# Nanobody design against a DRBM domain-containing protein from Lactarius akahatsu

Target sequence: MSCPVDPVRDLNNYLQGHSRGNLTTLLSWETTQQGPPHQVMHYATAKFQGQGIGYGNGLSKGMAKAMATAEALQYLRQMYPN

Starting nanobody (both chains numbered sequentially, without an antibody scheme): QVQLVESGGGLVQAGGSLRLSCAASGSTFRITNMGWYRQAPGKQREVVATSFENGSTNYADSVKGRFTISRDNDKNTVDLQMNNLKPEDTADYYCRAIAEDANGITFGYWGQGTQVTVSS

Here is the predicted structure of the unmutated complex.
Amino acid sequence: MSCPVDPVRDLNNYLQGHSRGNLTTLLSWETTQQGPPHQVMHYATAKFQGQGIGYGNGLSKGMAKAMATAEALQYLRQMYPN
Amino acid sequence: QVQLVESGGGLVQAGGSLRLSCAASGSTFRITNMGWYRQAPGKQREVVATSFENGSTNYADSVKGRFTISRDNDKNTVDLQMNNLKPEDTADYYCRAIAEDANGITFGYWGQGTQVTVSS
């Protein structure tokens, strides 16, 4: 059964590949939120060595982080393929 | 709040060059990074080059040595000089920017894209 896209799992799988364990300590996420309590929007930036490499937003912190993680993974695969 | 407008795409023969430009405009903002992504038909969108606010740059391996990203913080523009183009570079090219408003909230923006076609 094919799974839906799961960017957090996919990133963890990527980081567990050989020669990539060092990248884990260089990644961080920053989140913010805005709006009234019943309409809060969440925003997330995935950073690599302090530089934003992925961005997301959504109705939950998890959604925002997942979106930011998906873009960050795309960046890492292209910039650090091996 | 921020609009990204790309230009410079077109049809070019293999071995040729194109220069893409992206201009950001809109409300008060501070752009922290700008870059270029591309998407070929039937493929996932991929990062091509990123220019960070501090002047550092990064490139996908497939374009290193052929593409050069440059940024003008006063004009809020980012350009992509593409040399020695190959048919594999054929794609829609999208400008990407991450910006911070006066309250420190970060927002991501995409342009509408510009098509590059490299004929053999």
């Amino acid at each position: 059964m094919s799974c839906p896209v799961d960017p957090v799992r996919d990133l963890n799988n990527y980081l567990q590949g050989h020669s990539r364990g060092n990248l884990t300590t260089l990644l961080s996420w920053e989140t913010t939120q805005q709006g009234p309590p019943h309409q809060v929007m969440h925003y997330a930036t995935a950073k690599f060595q302090g530089q934003g490499i992925g961005y997301g937003n959504g109705l939950s912190k998890g959604m925002a982080k997942a979106m930011a993680t998906a873009e960050a993974l795309q960046y890492l695969r292209q910039m650090y393929p091996n | 709040q921020v609009q990204l407008v790309e230009s410079g795409g077109g049809l070019v023969q293999a071995g040729g060059s194109l220069r893409l430009s992206c201009a950001a405009s809109g409300s008060t903002f501070r752009i922290t990074n700008m870059g270029w992504y591309r998407q070929a038909p039937g493929k996932q969108r991929e990062v091509v080059a990123t220019s960070f606010e501090n002047g550092s740059t990064n490139y996908a391996d497939s374009v290193k040595g052929r593409f050069t990203i440059s940024r003008d913080n006063d004009k809020n523009t980012v350009d992509l000089q593409m040399n020695n183009l190959k048919p594999e570079d054929t794609a829609d090219y999208y400008c990407r920017a991450i910006a911070e408003d006066a309250n420190g909230i970060t927002f991501g923006y995409w342009g509408q894209g510009t098509q590059v076609t490299v004929s053999s």

All structures here were predicted, and the binding outcomes were computed from them rather than measured.

## Mutant 1

Phe52Met + Arg96Gln was predicted to bind far worse than the starting design, which remained the parent sequence. In that design, CDR2's Phe52 rested against target Gln51 and Ile53, and CDR3's Arg96 formed a salt bridge with Glu71 on the target helix. The mutant could not be placed reliably. Glutamine has no charge to offer Glu71, but the loss of the aromatic ring may also have mattered.

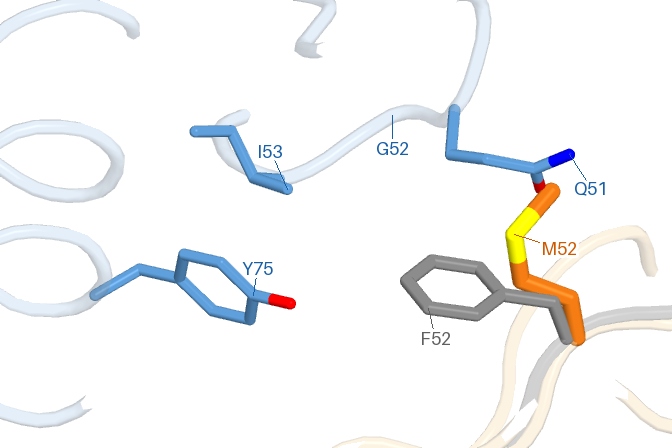
Phe52Met overlaid on the parent pose, with the old side chain in gray, the new one in orange and target Gln51, Gly52, Ile53 and Tyr75 in blue. Only one of the repeated predictions is pictured each time, with dashes for its possible hydrogen bonds; some don't hold up in repeat predictions, and the text doesn't count them.

## Mutant 2

Phe52Thr + Thr106Asn was predicted to weaken binding and was dropped. Threonine offered much less surface than the ring that had covered target Gln51 and Ile53. The second swap altered a CDR3 residue that had leaned on target Tyr55 and hydrogen-bonded to it through the backbone. With no dependable pose, the two effects could not be separated.

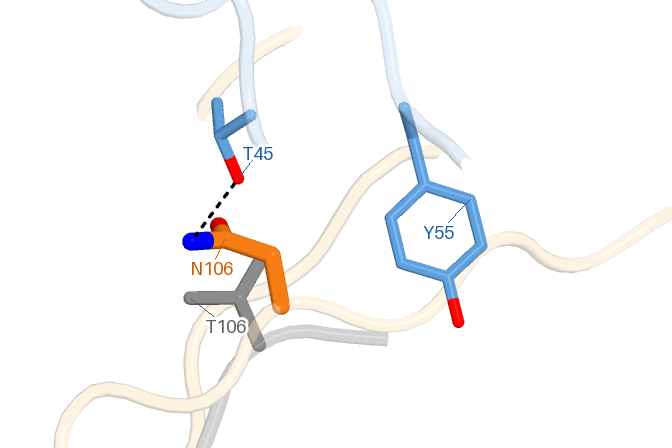
Thr106Asn near target Thr45 and Tyr55.

## Mutant 3

Tyr59Ser + Arg96Lys + Phe107Glu left predicted binding about the same, so the parent sequence stayed. Lys96 kept the positive charge but only grazed target Glu71, and Glu107 gave up the CDR3 ring's contact with target Tyr43. CDR2 position 59 remained peripheral. The nanobody shifted, loosening its framework from target Tyr75 and Gln78. The contacts did not explain why these losses cost so little.

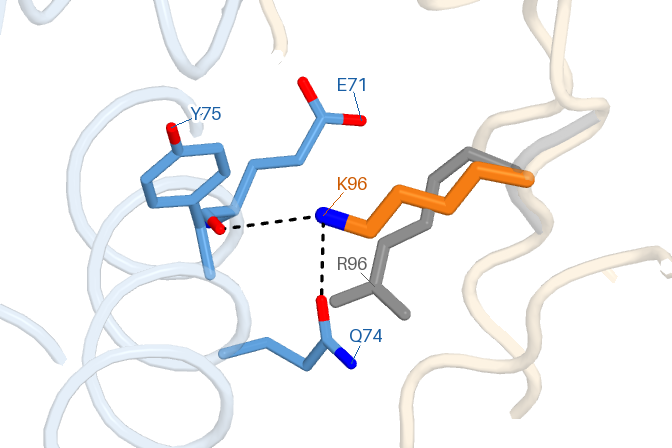
Arg96Lys beside target Glu71, Gln74 and Tyr75, with the old binder overlaid on the new pose.

## Mutant 4

Phe107Asn + Gly108Ile made no appreciable difference to predicted binding and was not kept. Asn107 left target Tyr43, while Ile108 supplied a hydrophobic side chain against target Tyr43, Tyr55 and Gly56. The pose moved, trading framework contacts along the helix for CDR2 hydrogen bonds to target Glu71 and Gln78. Gains and losses may have cancelled.

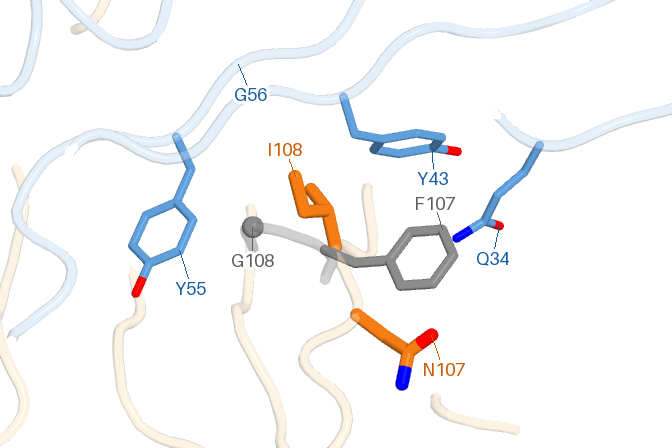
Gly108Ile and Phe107Asn among target Gln34, Tyr43, Tyr55 and Gly56.

## Mutant 5

Ser56Thr + Ile98Phe was predicted to improve binding greatly and became the parent sequence. CDR3's Ile98 had reached target Tyr55, whereas Phe98 spread over target Thr45 and the Gly52–Ile53–Gly54 strand. Glycines leave a strand's surface exposed, which plausibly suited a flat ring. Binder Thr106 moved off Tyr55 and formed backbone hydrogen bonds with target Glu30 and Thr45. CDR2 position 56 made no lasting contact before or after, so Phe98 was the likelier contributor, though it was not tested alone.

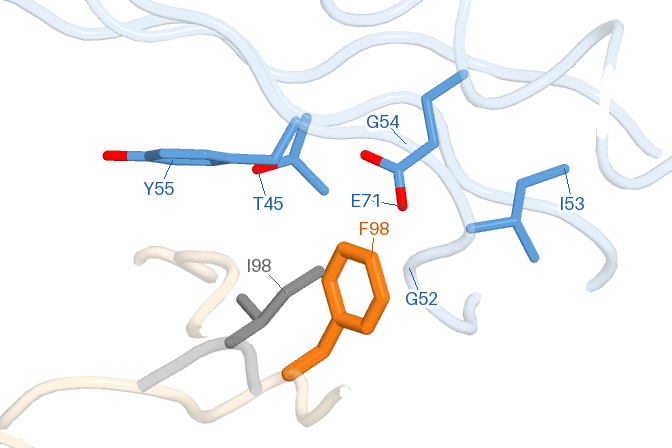
Ile98Phe with target Thr45, Gly52, Ile53, Gly54, Tyr55 and Glu71.

## Mutant 6

For Arg96His + Phe98Tyr + Thr106Ala, the prediction was weaker binding, and the swaps were discarded. His96 lost the salt bridge to target Glu71. Tyr98 hydrogen-bonded to that glutamate and met target Tyr55, but left the glycine-rich patch. Ala106 lacked threonine's hydrogen bonds to target Glu30, Thr45 and Lys47, and framework Tyr37 also let go of Glu71. The new polar contacts apparently did not make up for these losses.

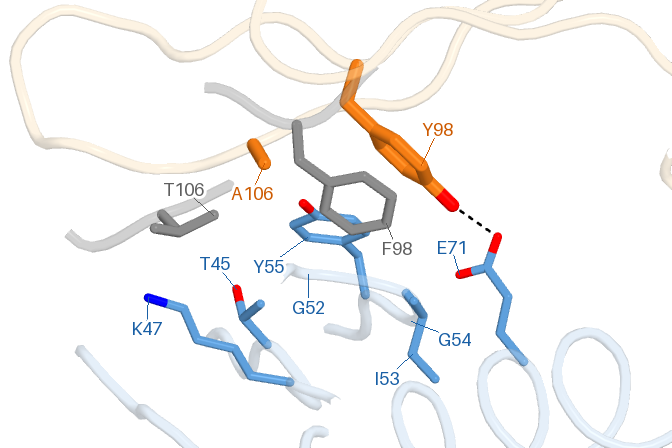
Phe98Tyr and Thr106Ala with target Thr45, Lys47, Gly52 to Tyr55, and Glu71.

## Mutant 7

Phe98Pro + Gly104Asn was predicted to impair binding severely and was set aside. Pro98 reached only target Tyr55, vacating the strand surface the phenylalanine had covered, while CDR3 position 104 stayed at the fringe. Binder Tyr37 and Thr106 lost hydrogen bonds to target Glu71 and Glu30, respectively. Both swaps restrict backbone freedom, so a reshaped loop may have added to the damage.

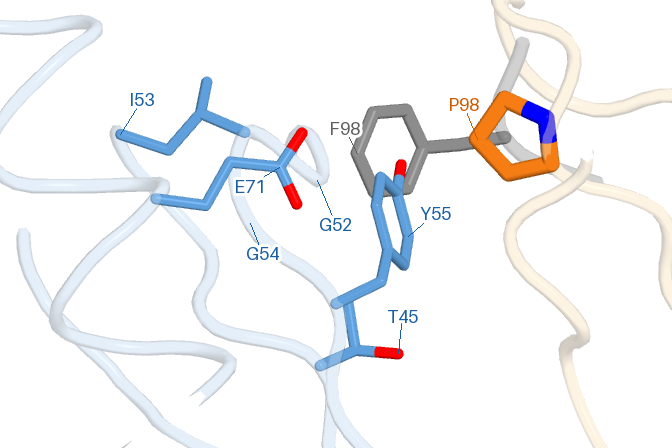
Phe98Pro with target Thr45, Gly52 to Tyr55, and Glu71.

## Mutant 8

Arg96Asn + Thr106Ile was predicted to bind much worse, leaving the parent sequence in place. No trustworthy pose emerged. Asparagine is too short and uncharged to reproduce the salt bridge with target Glu71, and isoleucine removed the hydroxyl from a residue that had hydrogen-bonded to target Lys47. Either loss could have unsettled CDR3.

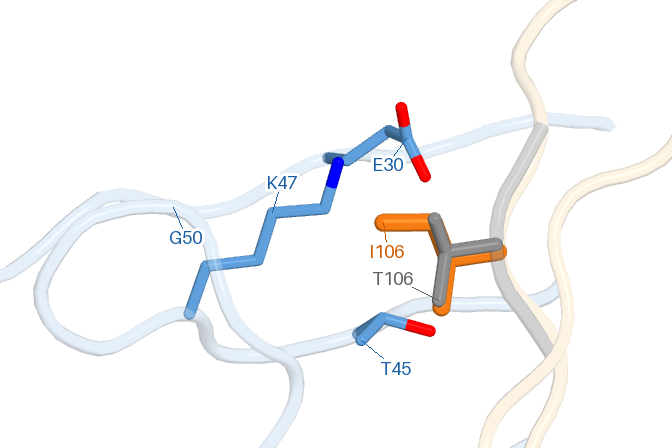
Thr106Ile overlaid on the parent pose near target Glu30, Thr45, Lys47 and Gly50.

## Mutant 9

Asn33Met + Phe98Leu was predicted to strengthen binding and took over as the parent sequence. In CDR1, Met33 gave up asparagine's hydrogen bond to the backbone of target Gly52. Leu98 covered less of the strand than phenylalanine had, contacting target Gly52 and Tyr55, and Thr106 lost its backbone bonds to target Glu30 and Thr45.

The gains lay in CDR2, where Thr50, Asn54 and Asn58 formed hydrogen bonds to target Tyr75, Gln51 and Tyr80, respectively. The benefit may therefore have come from better seating of that loop, although neither swap could be credited individually.

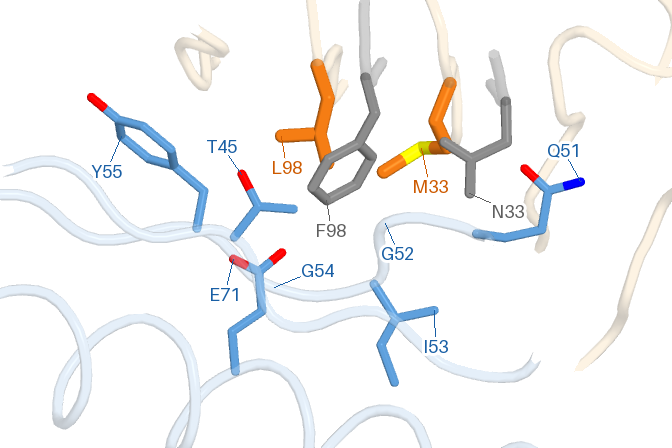
Phe98Leu and Asn33Met with target Thr45, Gln51 to Tyr55, and Glu71.

## Mutant 10

Leu98Gly + Gly108Leu was predicted to bind worse and was not carried forward. Without a side chain, position 98 lost target Gly52 and Tyr55. Leu108 settled against target Tyr43, Tyr55, Gly56 and Asn57, but the pose shifted, pulling framework Tyr37 and Val47 off their partners on the helix. Bulk at 108 seemed a poor substitute for bulk at 98.

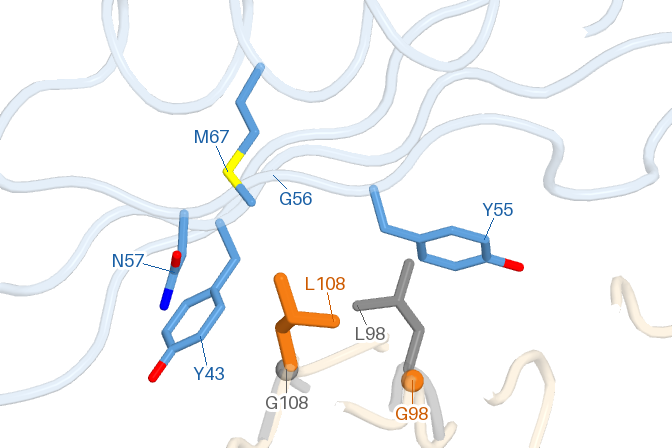
Gly108Leu and Leu98Gly near target Tyr43, Tyr55, Gly56, Asn57 and Met67, with the old binder overlaid on the new pose.

## Mutant 11

Thr50Ile + Gly108Ile was predicted to weaken binding sharply, and the parent sequence was retained. Thr50 had both hydrogen-bonded to and rested against target Tyr75, whereas isoleucine, lacking a hydroxyl, only brushed it. Ile108 gained contact with target Tyr55, but binder Tyr37, Phe52 and Leu98 lost target Glu71, Ile53 and Gly52, respectively. Gly108Ile had been tolerated in mutant 4, which cast some suspicion on Thr50Ile, though the background differed.

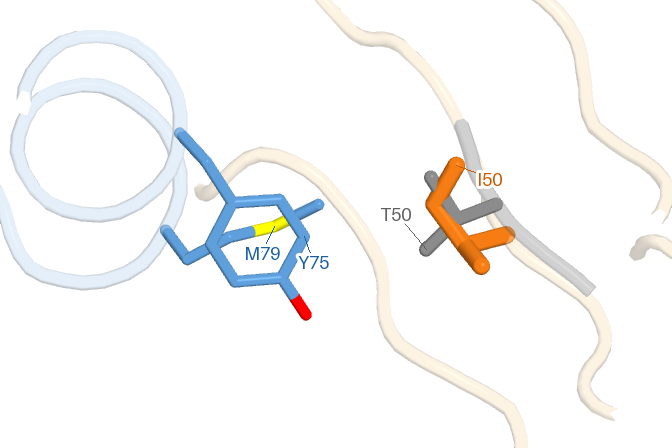
Thr50Ile beside target Tyr75 and Met79.

## Mutant 12

With Tyr59Arg + Arg96Trp, the nanobody was predicted to bind far worse, and neither swap was kept. Its placement on the target was uncertain. Binder Tyr59 had only skimmed target Met79, so the more obvious problem was a bulky, neutral ring replacing the charged partner of target Glu71.

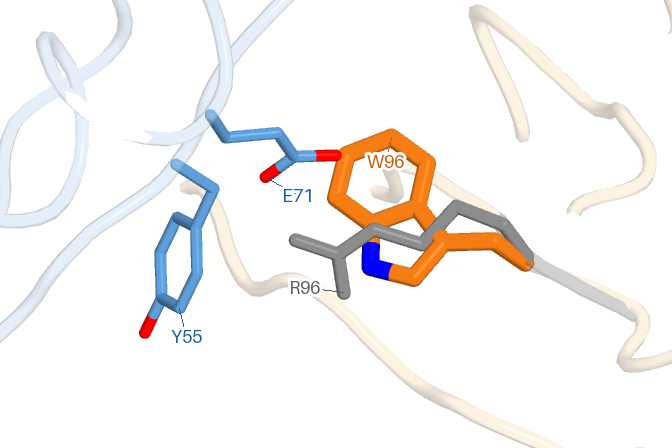
Arg96Trp overlaid on the parent pose near target Tyr55 and Glu71.

## Mutant 13

Asn58Leu + Arg96Lys + Asn103Pro was predicted to impair binding markedly and was dropped. Leu58 still met target Met79 but could not make asparagine's hydrogen bonds to target Tyr75 and Tyr80. Pro103 sat at the edge of the site, where it may have stiffened CDR3. Binder Tyr37 lost target Glu71, and Leu98 lost target Gly52. Lys96 preserved the salt bridge, so that interaction alone was evidently not enough.

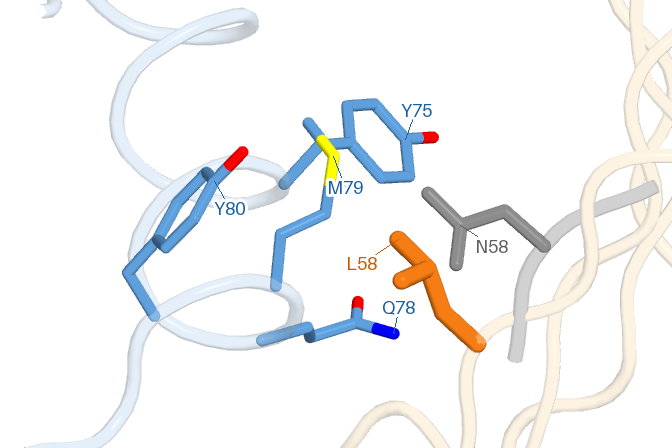
Asn58Leu with target Tyr75, Gln78, Met79 and Tyr80.

## Mutant 14

Thr56Asn + Phe107Trp was predicted to bind much worse and was not adopted. Trp107 lay against target Tyr43 as phenylalanine had, with no new partner for its larger ring. Asn56 lost a faint contact with target Gln51, and nearby Asn54 lost its hydrogen bond to the same residue. These modest changes did not readily explain so large a drop.

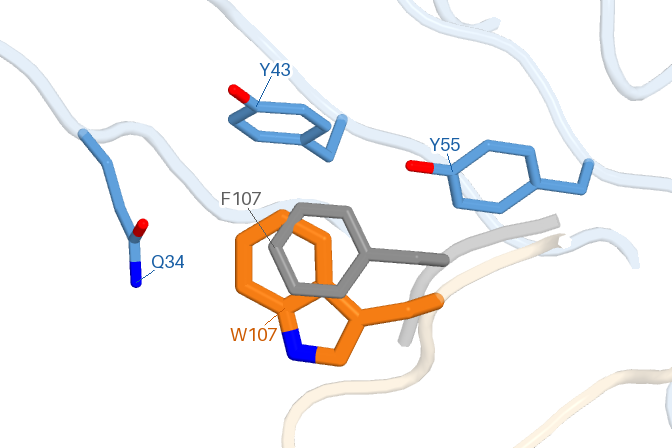
Phe107Trp with target Gln34, Tyr43 and Tyr55.

## Mutant 15

Weaker binding was predicted for Thr50Ala + Phe52Gly + Phe107Asp, so the parent sequence stood. Ala50 lost the hydrogen bond to target Tyr75, and Gly52 in the binder no longer covered target Gln51, Ile53 and Tyr75. Binder Asn54 and Asn58 also lost their bonds to target Gln51 and Tyr80. Asp107 traded target Tyr43 for a hydrogen bond to Tyr55, which apparently could not offset the stripped-down CDR2.

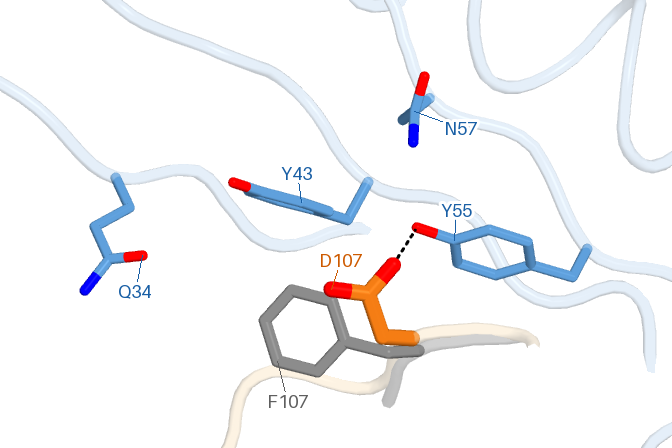
Phe107Asp with target Gln34, Tyr43, Tyr55 and Asn57.

## Mutant 16

Arg96Ile + Phe107Asn was predicted to weaken binding drastically and was discarded. The model found no convincing arrangement for the complex. Isoleucine could not pair with target Glu71, and asparagine removed the ring beside target Tyr43. Since Phe107Asn had been tolerated in mutant 4, albeit alongside Ile108, the missing charge was the more probable cause.

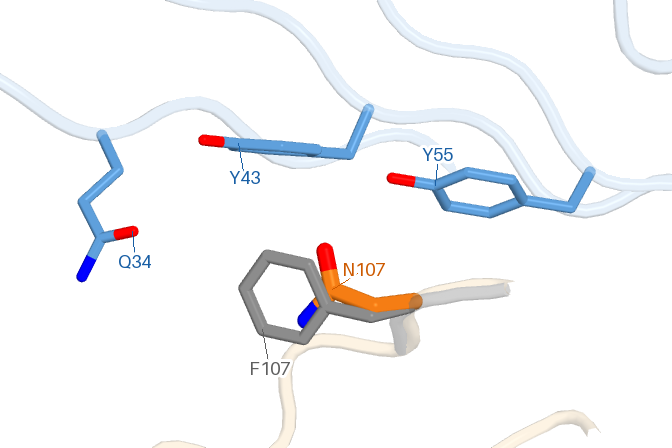
Phe107Asn overlaid on the parent pose near target Gln34, Tyr43 and Tyr55.

## Mutant 17

Asn58Asp + Tyr59Leu was predicted to bind about as well as the parent sequence and did not replace it. Aspartate, close to asparagine in shape and able to accept hydrogen bonds, kept those to target Tyr75 and Tyr80 and stayed against Met79. Leu59 was as marginal as the tyrosine had been. The preserved contacts fitted the unchanged outcome.

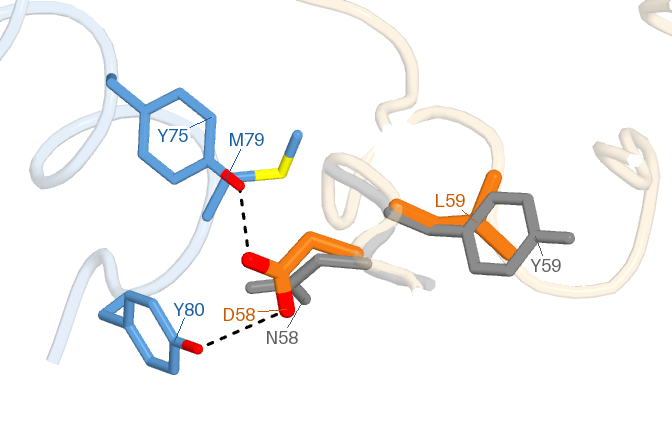
Asn58Asp and Tyr59Leu with target Tyr75, Met79 and Tyr80.

## Mutant 18

Phe52Trp + Leu98Ala was predicted to impair binding heavily and was not kept. Trp52 lay along target Gln51, Gly52 and Ile53 but left Tyr75, while Ala98 retained only target Tyr55. Binder Thr50 loosened against Tyr75, and Asn54 and Asn58 lost hydrogen bonds to target Gln51 and Tyr80. The bigger ring may have displaced CDR2, and alanine probably left the strand underfilled.

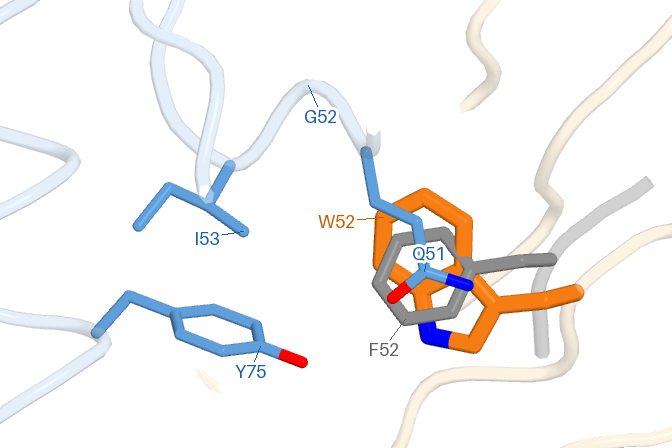
Phe52Trp with target Gln51, Gly52, Ile53 and Tyr75.

## Mutant 19

Asn54Asp + Leu98Phe + Phe107Arg was predicted to improve binding and became the parent sequence. Asp54 maintained the hydrogen bond to target Gln51, and the restored Phe98 spanned target Gly52 through Tyr55. Arg107 kept contact with target Tyr43, added Tyr55 and hydrogen-bonded to Gln34, as suits a long side chain with a flat, polar tip. Binder Asn58 lost its bond to target Tyr80. Broader coverage of the strands plausibly drove the gain, but no swap was isolated.

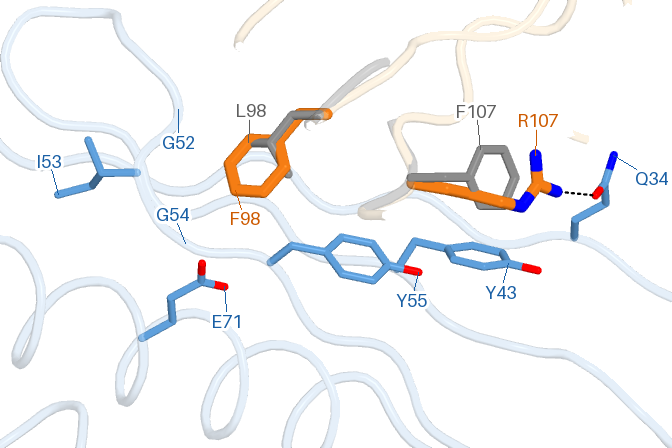
Leu98Phe and Phe107Arg with target Gln34, Tyr43, Gly52 to Tyr55, and Glu71.

## Final design and target preferences

Mutant 19 was the best design overall. It had a confidently modelled interface and was predicted to bind far better than the start, from which it differed by Asn33Met + Asn54Asp + Ser56Thr + Ile98Phe + Phe107Arg.

Final sequence: QVQLVESGGGLVQAGGSLRLSCAASGSTFRITMMGWYRQAPGKQREVVATSFEDGTTNYADSVKGRFTISRDNDKNTVDLQMNNLKPEDTADYYCRAFAEDANGITRGYWGQGTQVTVSS

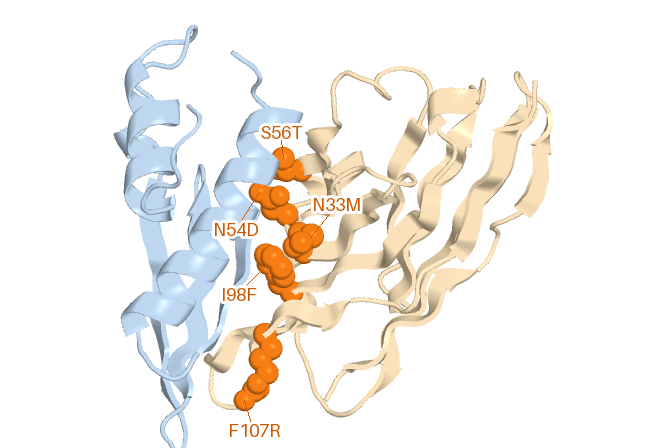
The final complex, with the target in pale blue, the binder in pale orange and side chains that differ from the start as orange spheres.

Because swaps always came in groups, preferences at single positions were inferred. On the target helix, the predictions favored binder Arg96 and Tyr37 paired with Glu71, small hydrogen-bonding side chains at 50 (threonine) and 58 (asparagine or aspartate) facing Tyr75, and framework Glu46 and Val47 against the surface around Gln78.

On the target strands, they favored binder Phe52 over Gln51 and Ile53, asparagine or aspartate at 54 for Gln51, and phenylalanine or leucine at 98 over the glycine-rich patch. Arg107 suited target Gln34, Tyr43 and Tyr55, with binder Ile105 beside it against target Thr32 and Tyr43.

The predictions argued against removing the positive charge at binder position 96, replacing Phe52, putting glycine, alanine or proline at 98, or making 50 or 58 nonpolar. Added bulk at 108 brought no net benefit, and every mutant seen to lose the hydrogen bond from binder Tyr37 to target Glu71 was predicted to bind worse.